Client: Which surface does the binder cover? My target is a bacterial AarF/ABC1/UbiB kinase family protein: MDKNVRKASEVLGEPVVAGASLESGKSLLKSVAFGLAGVVGKALVDVAVKNPSLPGDYEGLHYVAVGETKVGFFAMKPGLFRPSVGQLLVEHPRSAVRAVEIEKGLMPTVHFVFEDGTHYILKCPRAYLGKMKEVRQVLMGPYG

The starting minibinder is: MIIYVKIEDGIATIKFVNEEGESKKYKVDISKVDKDELDEFIPEQVSLNLFKFLNEFPVSDDKLEIYVEGNEKLLDLLKKVYGLN

Folding the sequences together gives this model.
């Protein structure tokens, strides 16, 4: 079992079935209109999407973990060679996720949008893109 | 932009160069990383350090060249990560 998956499962209190490391989208917070006119706007018909934000206002490396009923966003902390899962920043019911969108590029942009319009914006280092696509698949199913 | 990776004496030296010639090197100690984990670890470090580089030196297009010294397998791995196959 992946060490980060194990740590995230312990904190969420349920098995984590998918997880991915994501960098801060802080530099993208000024792009207010992007979510309305871009990829997020195309995927959402009936949700009033809020201005983008960071999970827990955390500016470092994140880990998103999807469990059986929950999705958690964790701060990653330094390890000897690799960052490791640290503090739980925010947790949502898995059913509250409305959209997960990934914009291609050298450093893909990832959007999480929730039923209440909450909008997280993060960057995905491409080495983690496969894991991030698994997260999207689990949260949104085959149509995601 | 251009990505250079050189593996020598337990160190991965990762260099990025944007289209205007601005560049920065990042050295990563890999001497204590298990050999069976290097294929995952080095591409991770390239991607994480690219995040740092792009925050300092914005790149205006997505065209990419990759050069690797001393490890042909690593070149193929990086090409897959960046969709260059």
């Amino acid at each position: 079992m992946d060490k980060n998956v194990r740590k995230a499962s312990e904190v969420l209190g349920e098995p984590v079935v998918a997880g991915a490391s994501l960098e801060s989208g802080k530099s993208l917070l000024k792009s207010v209109a992007f979510g309305l006119a871009g990829v997020v706007g195309k995927a959402l018909v009936d949700v009033a999407v809020k201005n983008p934000s960071l999970p827990g206002d955390y500016e470092g490396l994140h880990y998103v973990a999807v469990g059986e009923t929950k999705v958690g966003f964790f701060a990653m902390k330094p390890g000897l060679f690799r960052p490791s899962v640290g503090q739980l920043l925010v947790e949502h019911p898995r059913s509250a996720v409305r959209a997960v969108e990934i914009e291609k590029g050298l450093m893909p942009t990832v959007h999480f949008v929730f039923e209440d319009g909450t909008h997280y914006i993060l960057k995905c280092p491409r080495a983690y893109l496969g894991k991030m696509k698994e997260v999207r698949q689990v949260l949104m199913g085959p149509y995601g | 932009m251009i990505i250079y990776v050189k593996i020598e004496d337990g160190i991965a030296t990762i260099k990025f160069v944007n289209e205007e010639g601005e560049s920065k090197k990042y050295k990563v100690d890999i001497s204590k990383v298990d050999k069976d984990e290097l294929d995952e670890f080095i591409p991770e470090q390239v991607s994480l350090n690219l995040f740092k580089f792009l925050n300092e030196f914005p790149v205006s297009d997505d065209k990419l060249e990759i050069y690797v010294e001393g490890n042909e397998k690593l070149l193929d791995l990086l090409k897959k990560v960046y969709g260059l196959n």

Consultant: It covers two target loops, around Phe81 and Met107, the stretch from Lys123 to Tyr128, and nearby Glu23. Nothing here is measured in a lab; structures and outcomes alike are computed. Each design is compared with the template, the best binder so far.

Client: Would you tag Asp61→Glu as better, worse or a tie?

Consultant: Worse, as predicted. Asp61, in a binder loop, only grazes target Leu106. The longer Glu packs against target Gly105 and Leu106 and hydrogen-bonds to the latter's backbone, so contacts don't explain the decline.

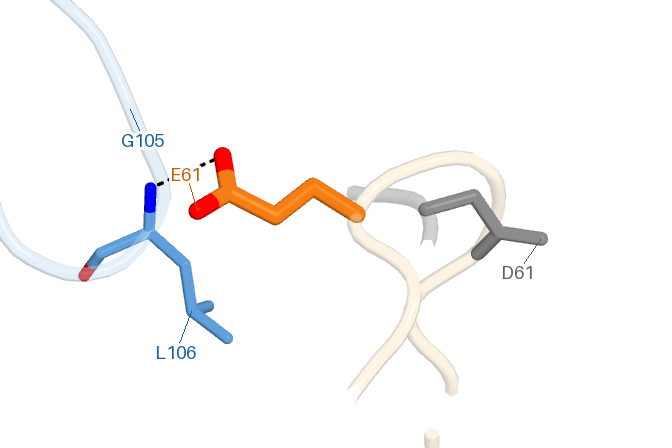
Asp61→Glu beside target Gly105 and Leu106, with the old side chain gray, the new one orange and target residues blue. Each close-up shows one of several predicted models, with close polar atoms joined by dashes; the description keeps to bonds found in a majority of the models.

Client: Quick check on Lys32→Tyr + Glu37→Gln + Gln45→Leu + Ser47→Met: gain, loss or wash?

Consultant: A large predicted loss, with no reliable placement of the binder. In the template, Lys32 rests on target Phe81, and Ser47 sits against target Pro125 and Ala127. Met may crowd that spot, but any of the four could be responsible.

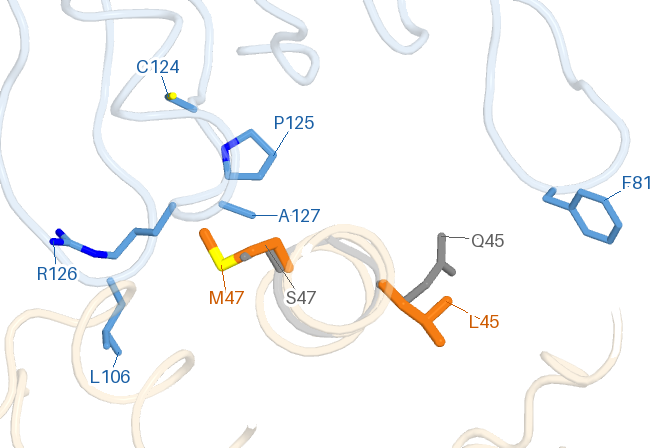
Ser47→Met and Gln45→Leu overlaid on the template's pose, near target Phe81, Pro125 and Ala127.

Client: How does Phe51→Ser affect recognition of the target?

Consultant: Predicted recognition suffers badly. From the binder's first helix, Phe51 lies against target Glu23, Met107 and Lys123. Ser hydrogen-bonds to Glu23 and still touches Met107, but loses Lys123, and binder Leu50 slips off Met107. A small polar group apparently cannot replace the ring's broad packing.

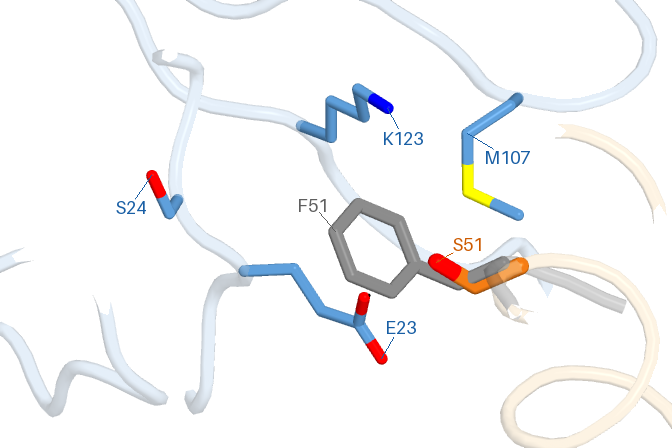
Phe51→Ser among target Glu23, Met107 and Lys123.

Client: How would you tag Lys32→Arg + Glu40→Leu + Phe41→Glu + Tyr82→Ile?

Consultant: Far worse in the prediction, with no trustworthy pose. The design removes Glu40's salt bridge to target Arg82, Phe41's ring against target Phe81 and Arg82, and Tyr82's ring against target Arg126. Their separate costs are unknown.

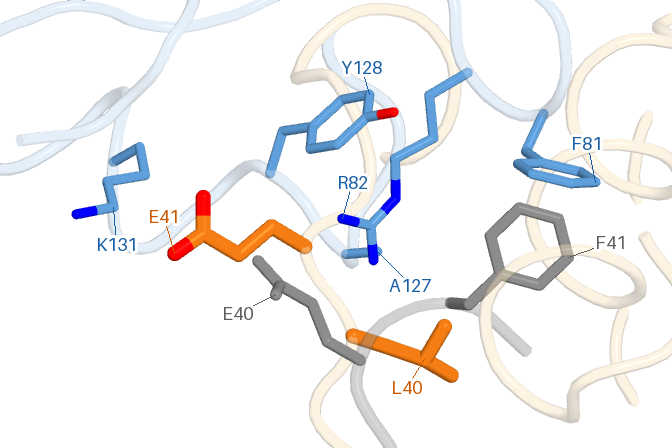
Phe41→Glu and Glu40→Leu overlaid on the template's pose, near target Phe81 and Arg82.

Client: Is Leu54→Met a gain, loss or wash?

Consultant: A predicted gain, and this becomes the template. Both side chains pack against target Met107 from the first helix. With no new partner, the reason is uncertain; flexible, unbranched Met may simply fit more closely.

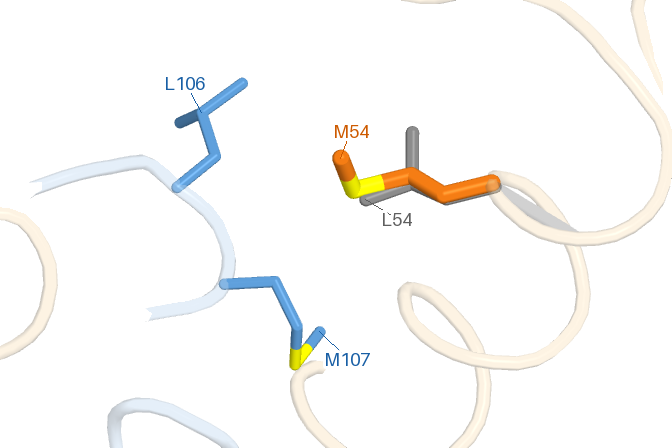
Leu54→Met beside target Leu106 and Met107.

Client: What happens to recognition with Pro43→Lys + Met54→Leu + Asp61→Ser + Val81→Leu?

Consultant: It is expected to fall sharply. Binder Leu81 keeps Val's contacts with target Arg126, but Lys43 finds no lasting partner, Ser61 loosens on target Leu106, and binder Glu40 loses its salt bridge. The design also undoes the favorable Met54, though that may be only part of the cost.

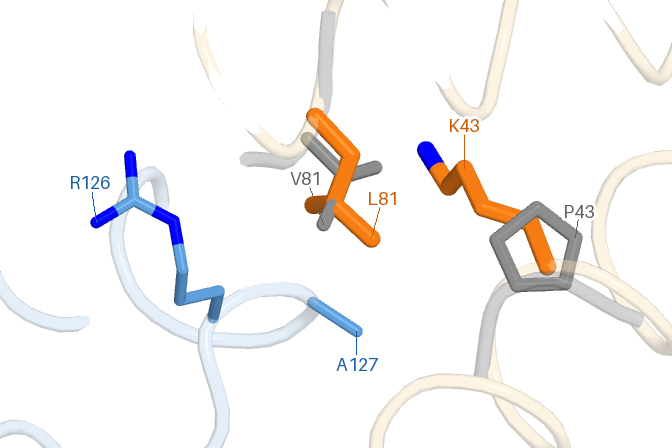
Val81→Leu and Pro43→Lys near target Arg126 and Ala127.

Client: Better, worse or a tie for Glu40→Arg + Leu48→Val + Met54→Glu + Tyr82→Phe?

Consultant: Predicted to be much worse, without a dependable pose. Arg40 would put a positive charge by target Arg82, Glu54 a negative one against oily target Met107, and Val48 would offer target Tyr128 less surface. All are plausible causes, but none is isolated.

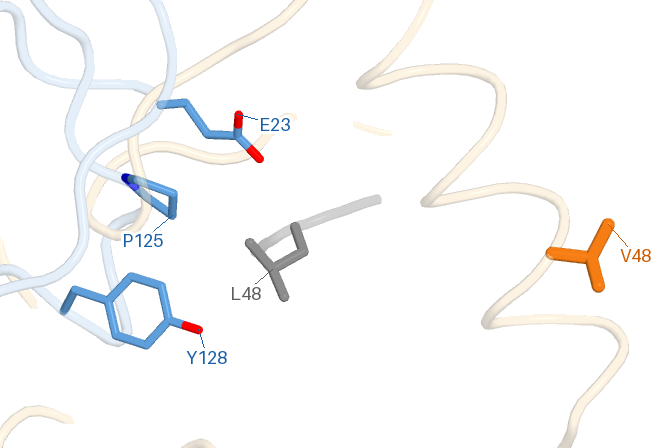
Leu48→Val overlaid on the template's pose, near target Glu23, Pro125 and Tyr128.

Client: Gain, loss or wash for Phe41→Tyr?

Consultant: A computed wash, so the template stays. Tyr keeps the ring against target Arg82, packs on target Phe81 and hydrogen-bonds to its backbone. Binder Glu37 also gains a salt bridge to Arg82, yet these additions bring no clear benefit.

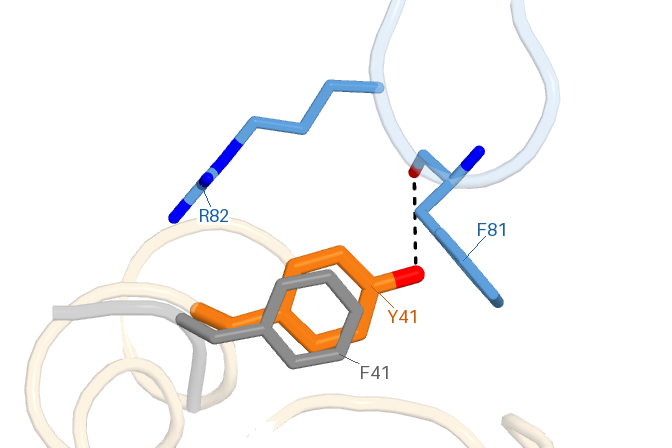
Phe41→Tyr beside target Phe81 and Arg82.

Client: Could you explain what Leu48→Tyr does to recognition?

Consultant: Modelled recognition drops steeply. Leu48, in the first helix, packs against target Tyr128, whereas Tyr lies against target Glu23 instead. Binder Ser47 loses packing on target Ala127, and binder Tyr82 on target Leu106. The ring seems too large for Leu's place.

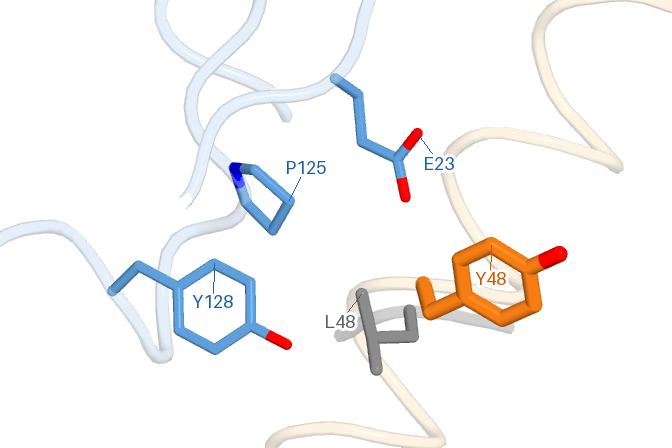
Leu48→Tyr among target Glu23, Pro125 and Tyr128.

Client: Which tag fits Glu40→Gln + Pro43→Ala + Ser47→Asp + Leu64→Pro?

Consultant: Far worse, by prediction. Neutral Gln40 gives up the salt bridge to target Arg82, and binder Leu48 leaves target Tyr128, although Asp47 hydrogen-bonds to the backbone of target Arg126 and Ala127. Pro64 still touches target Leu106 but may distort the binder's strand. The blame can't be divided.

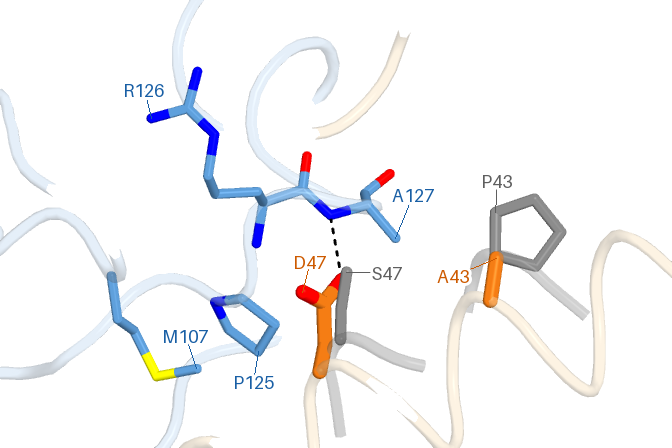
Ser47→Asp and Pro43→Ala near target Pro125, Arg126 and Ala127.

Client: Quick check on Phe41→His + Glu44→Gln + Leu50→Lys + Val81→Ile?

Consultant: A heavy predicted loss, leaving the binder's placement uncertain. Gln44 lacks the charge that pairs Glu with target Arg82, and Lys50 brings charge to a hydrophobic contact with target Met107. Either could hurt, as could the other two substitutions.

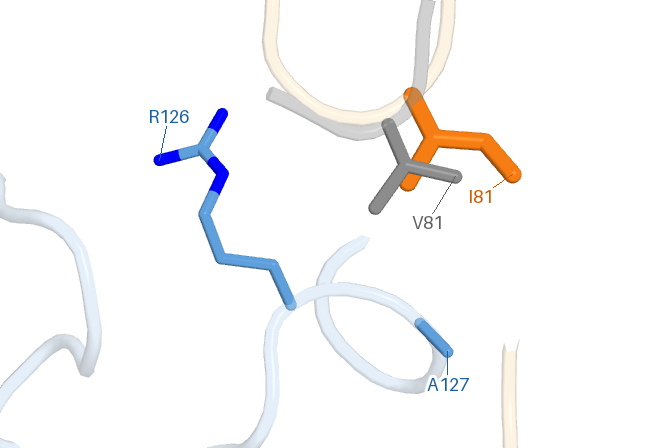
Val81→Ile overlaid on the template's pose, near target Arg126 and Ala127.

Client: And how does Asp34→Pro affect recognition?

Consultant: It looks essentially the same in the prediction, so Asp stays. This loop residue has no stable target contact. Pro packs against target Phe81 while binder Lys32 lets go of it, perhaps just trading one contact for another.

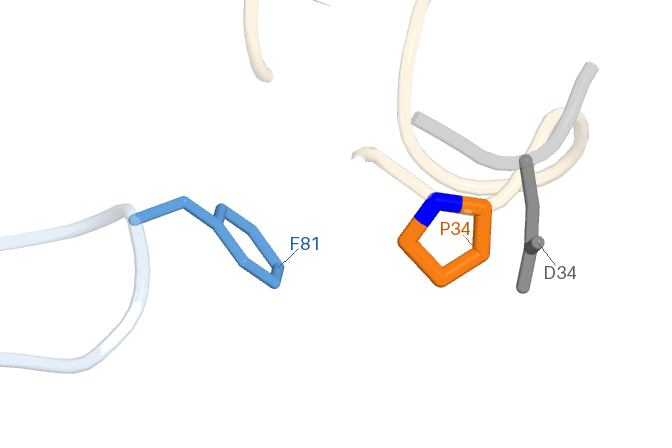
Asp34→Pro beside target Phe81.

Client: What tag does Ser47→Phe get?

Consultant: Far worse, with no credible predicted pose. Ser47 nestles against target Pro125 and Ala127 and hydrogen-bonds to Ala127's backbone. Phe has no hydroxyl and is probably too bulky for so close an approach.

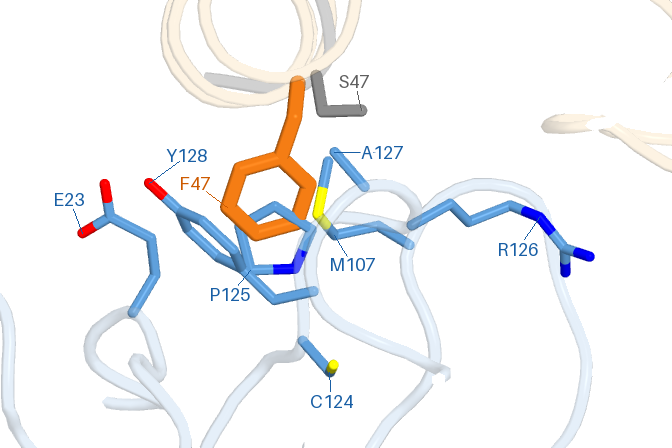
Ser47→Phe overlaid on the template's pose, near target Pro125, Arg126 and Ala127.

Client: Leu50→Val: gain, loss or wash?

Consultant: A predicted loss. Leu50 packs against target Met107, while the shorter Val only brushes it and target Leu106. Binder Asp61 also loses its packing on Leu106. This helix position seems to need Leu's reach.

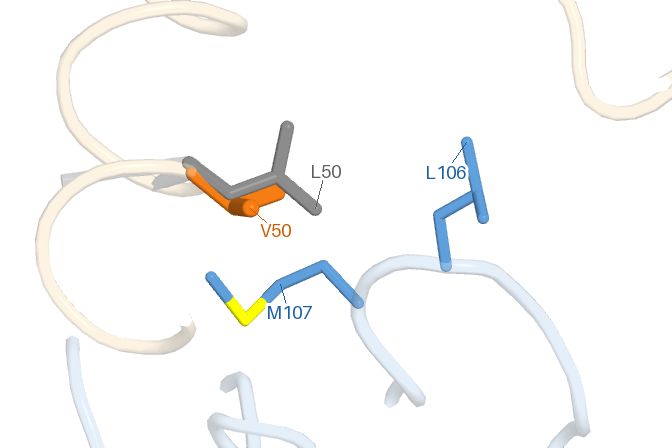
Leu50→Val beside target Leu106 and Met107.

Client: What is the effect on recognition of Glu20→Lys + Phe41→Tyr + Lys73→Glu + Gly83→Asp?

Consultant: Predicted recognition improves, and all four enter the template. Gly83, in a binder loop, hardly meets target Arg126, whereas Asp forms a salt bridge with it. Tyr41 again hydrogen-bonds to target Phe81's backbone, and Lys20 and Glu73 make no lasting target contact. Since Tyr41 alone ties, Asp83 is a reasonable explanation, but an unproven one.

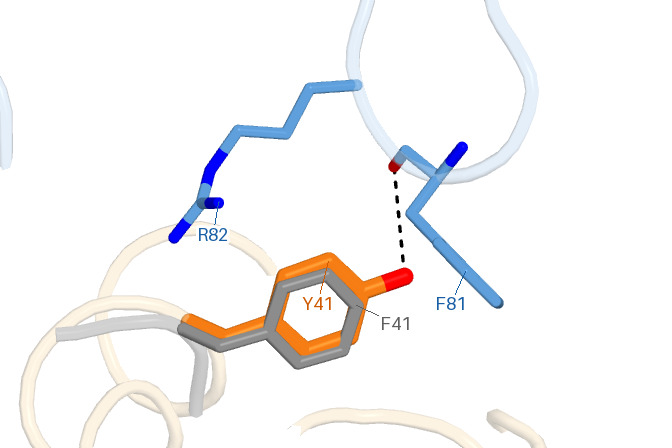
Phe41→Tyr beside target Phe81 and Arg82.

Client: How would you tag Lys32→Ala + Leu50→Ile + Leu64→Ala + Asp83→Glu?

Consultant: Much worse, as computed. Ala32 still touches target Phe81, but Ile50 barely reaches target Met107, Ala64 barely reaches target Leu106, and Glu83 loses the salt bridge to target Arg126. The three weakened contacts may add up.

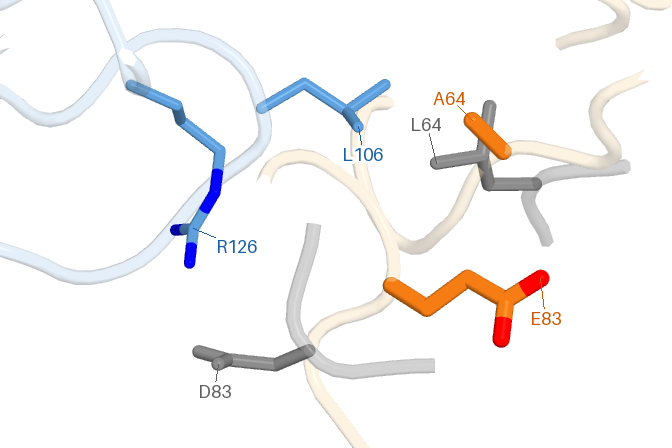
Asp83→Glu and Leu64→Ala near target Arg126 and Leu106.

Client: Which design is best overall?

Consultant: The one carrying Glu20→Lys + Phe41→Tyr + Leu54→Met + Lys73→Glu + Gly83→Asp. It is predicted to be far better than the start, with a confidently modelled interface: MIIYVKIEDGIATIKFVNEKGESKKYKVDISKVDKDELDEYIPEQVSLNLFKFMNEFPVSDDKLEIYVEGNEELLDLLKKVYDLN

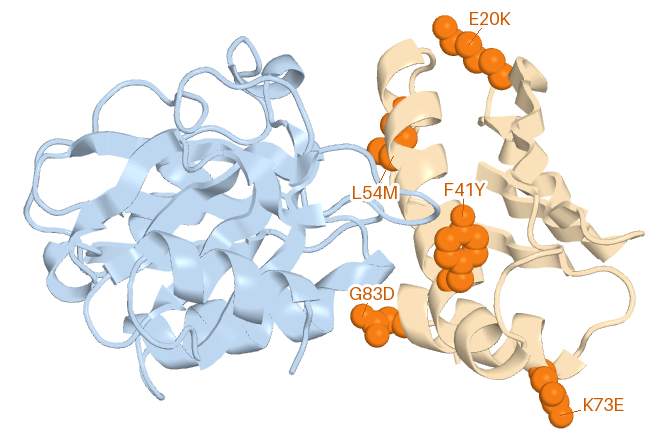
The whole final complex, with the target pale blue, the binder pale orange and side chains that differ from the start as orange spheres.

Client: So what does this target want from a binder?

Consultant: The predictions favor hydrophobic packing around target Met107, from binder Leu50, Phe51 and Met54, with Leu64 and Asp61 against target Leu106. Along target Pro125 to Tyr128, they favor a small hydrogen-bonding Ser47 and a medium-sized aliphatic Leu48.

The best design also meets the target's arginines with acids: Glu37, Glu40 and Glu44 at Arg82, and Asp83 at Arg126, where binder Val81 and Tyr82 pack too. No single substitution isolates those salt bridges, so their value is less certain. Binder position 41 accepts Phe or Tyr.

The predictions argue against Phe at 47, Tyr at 48, shrinking 50 or 51, and lengthening Asp61 to Glu. Extra contacts alone are no guarantee of better predicted binding.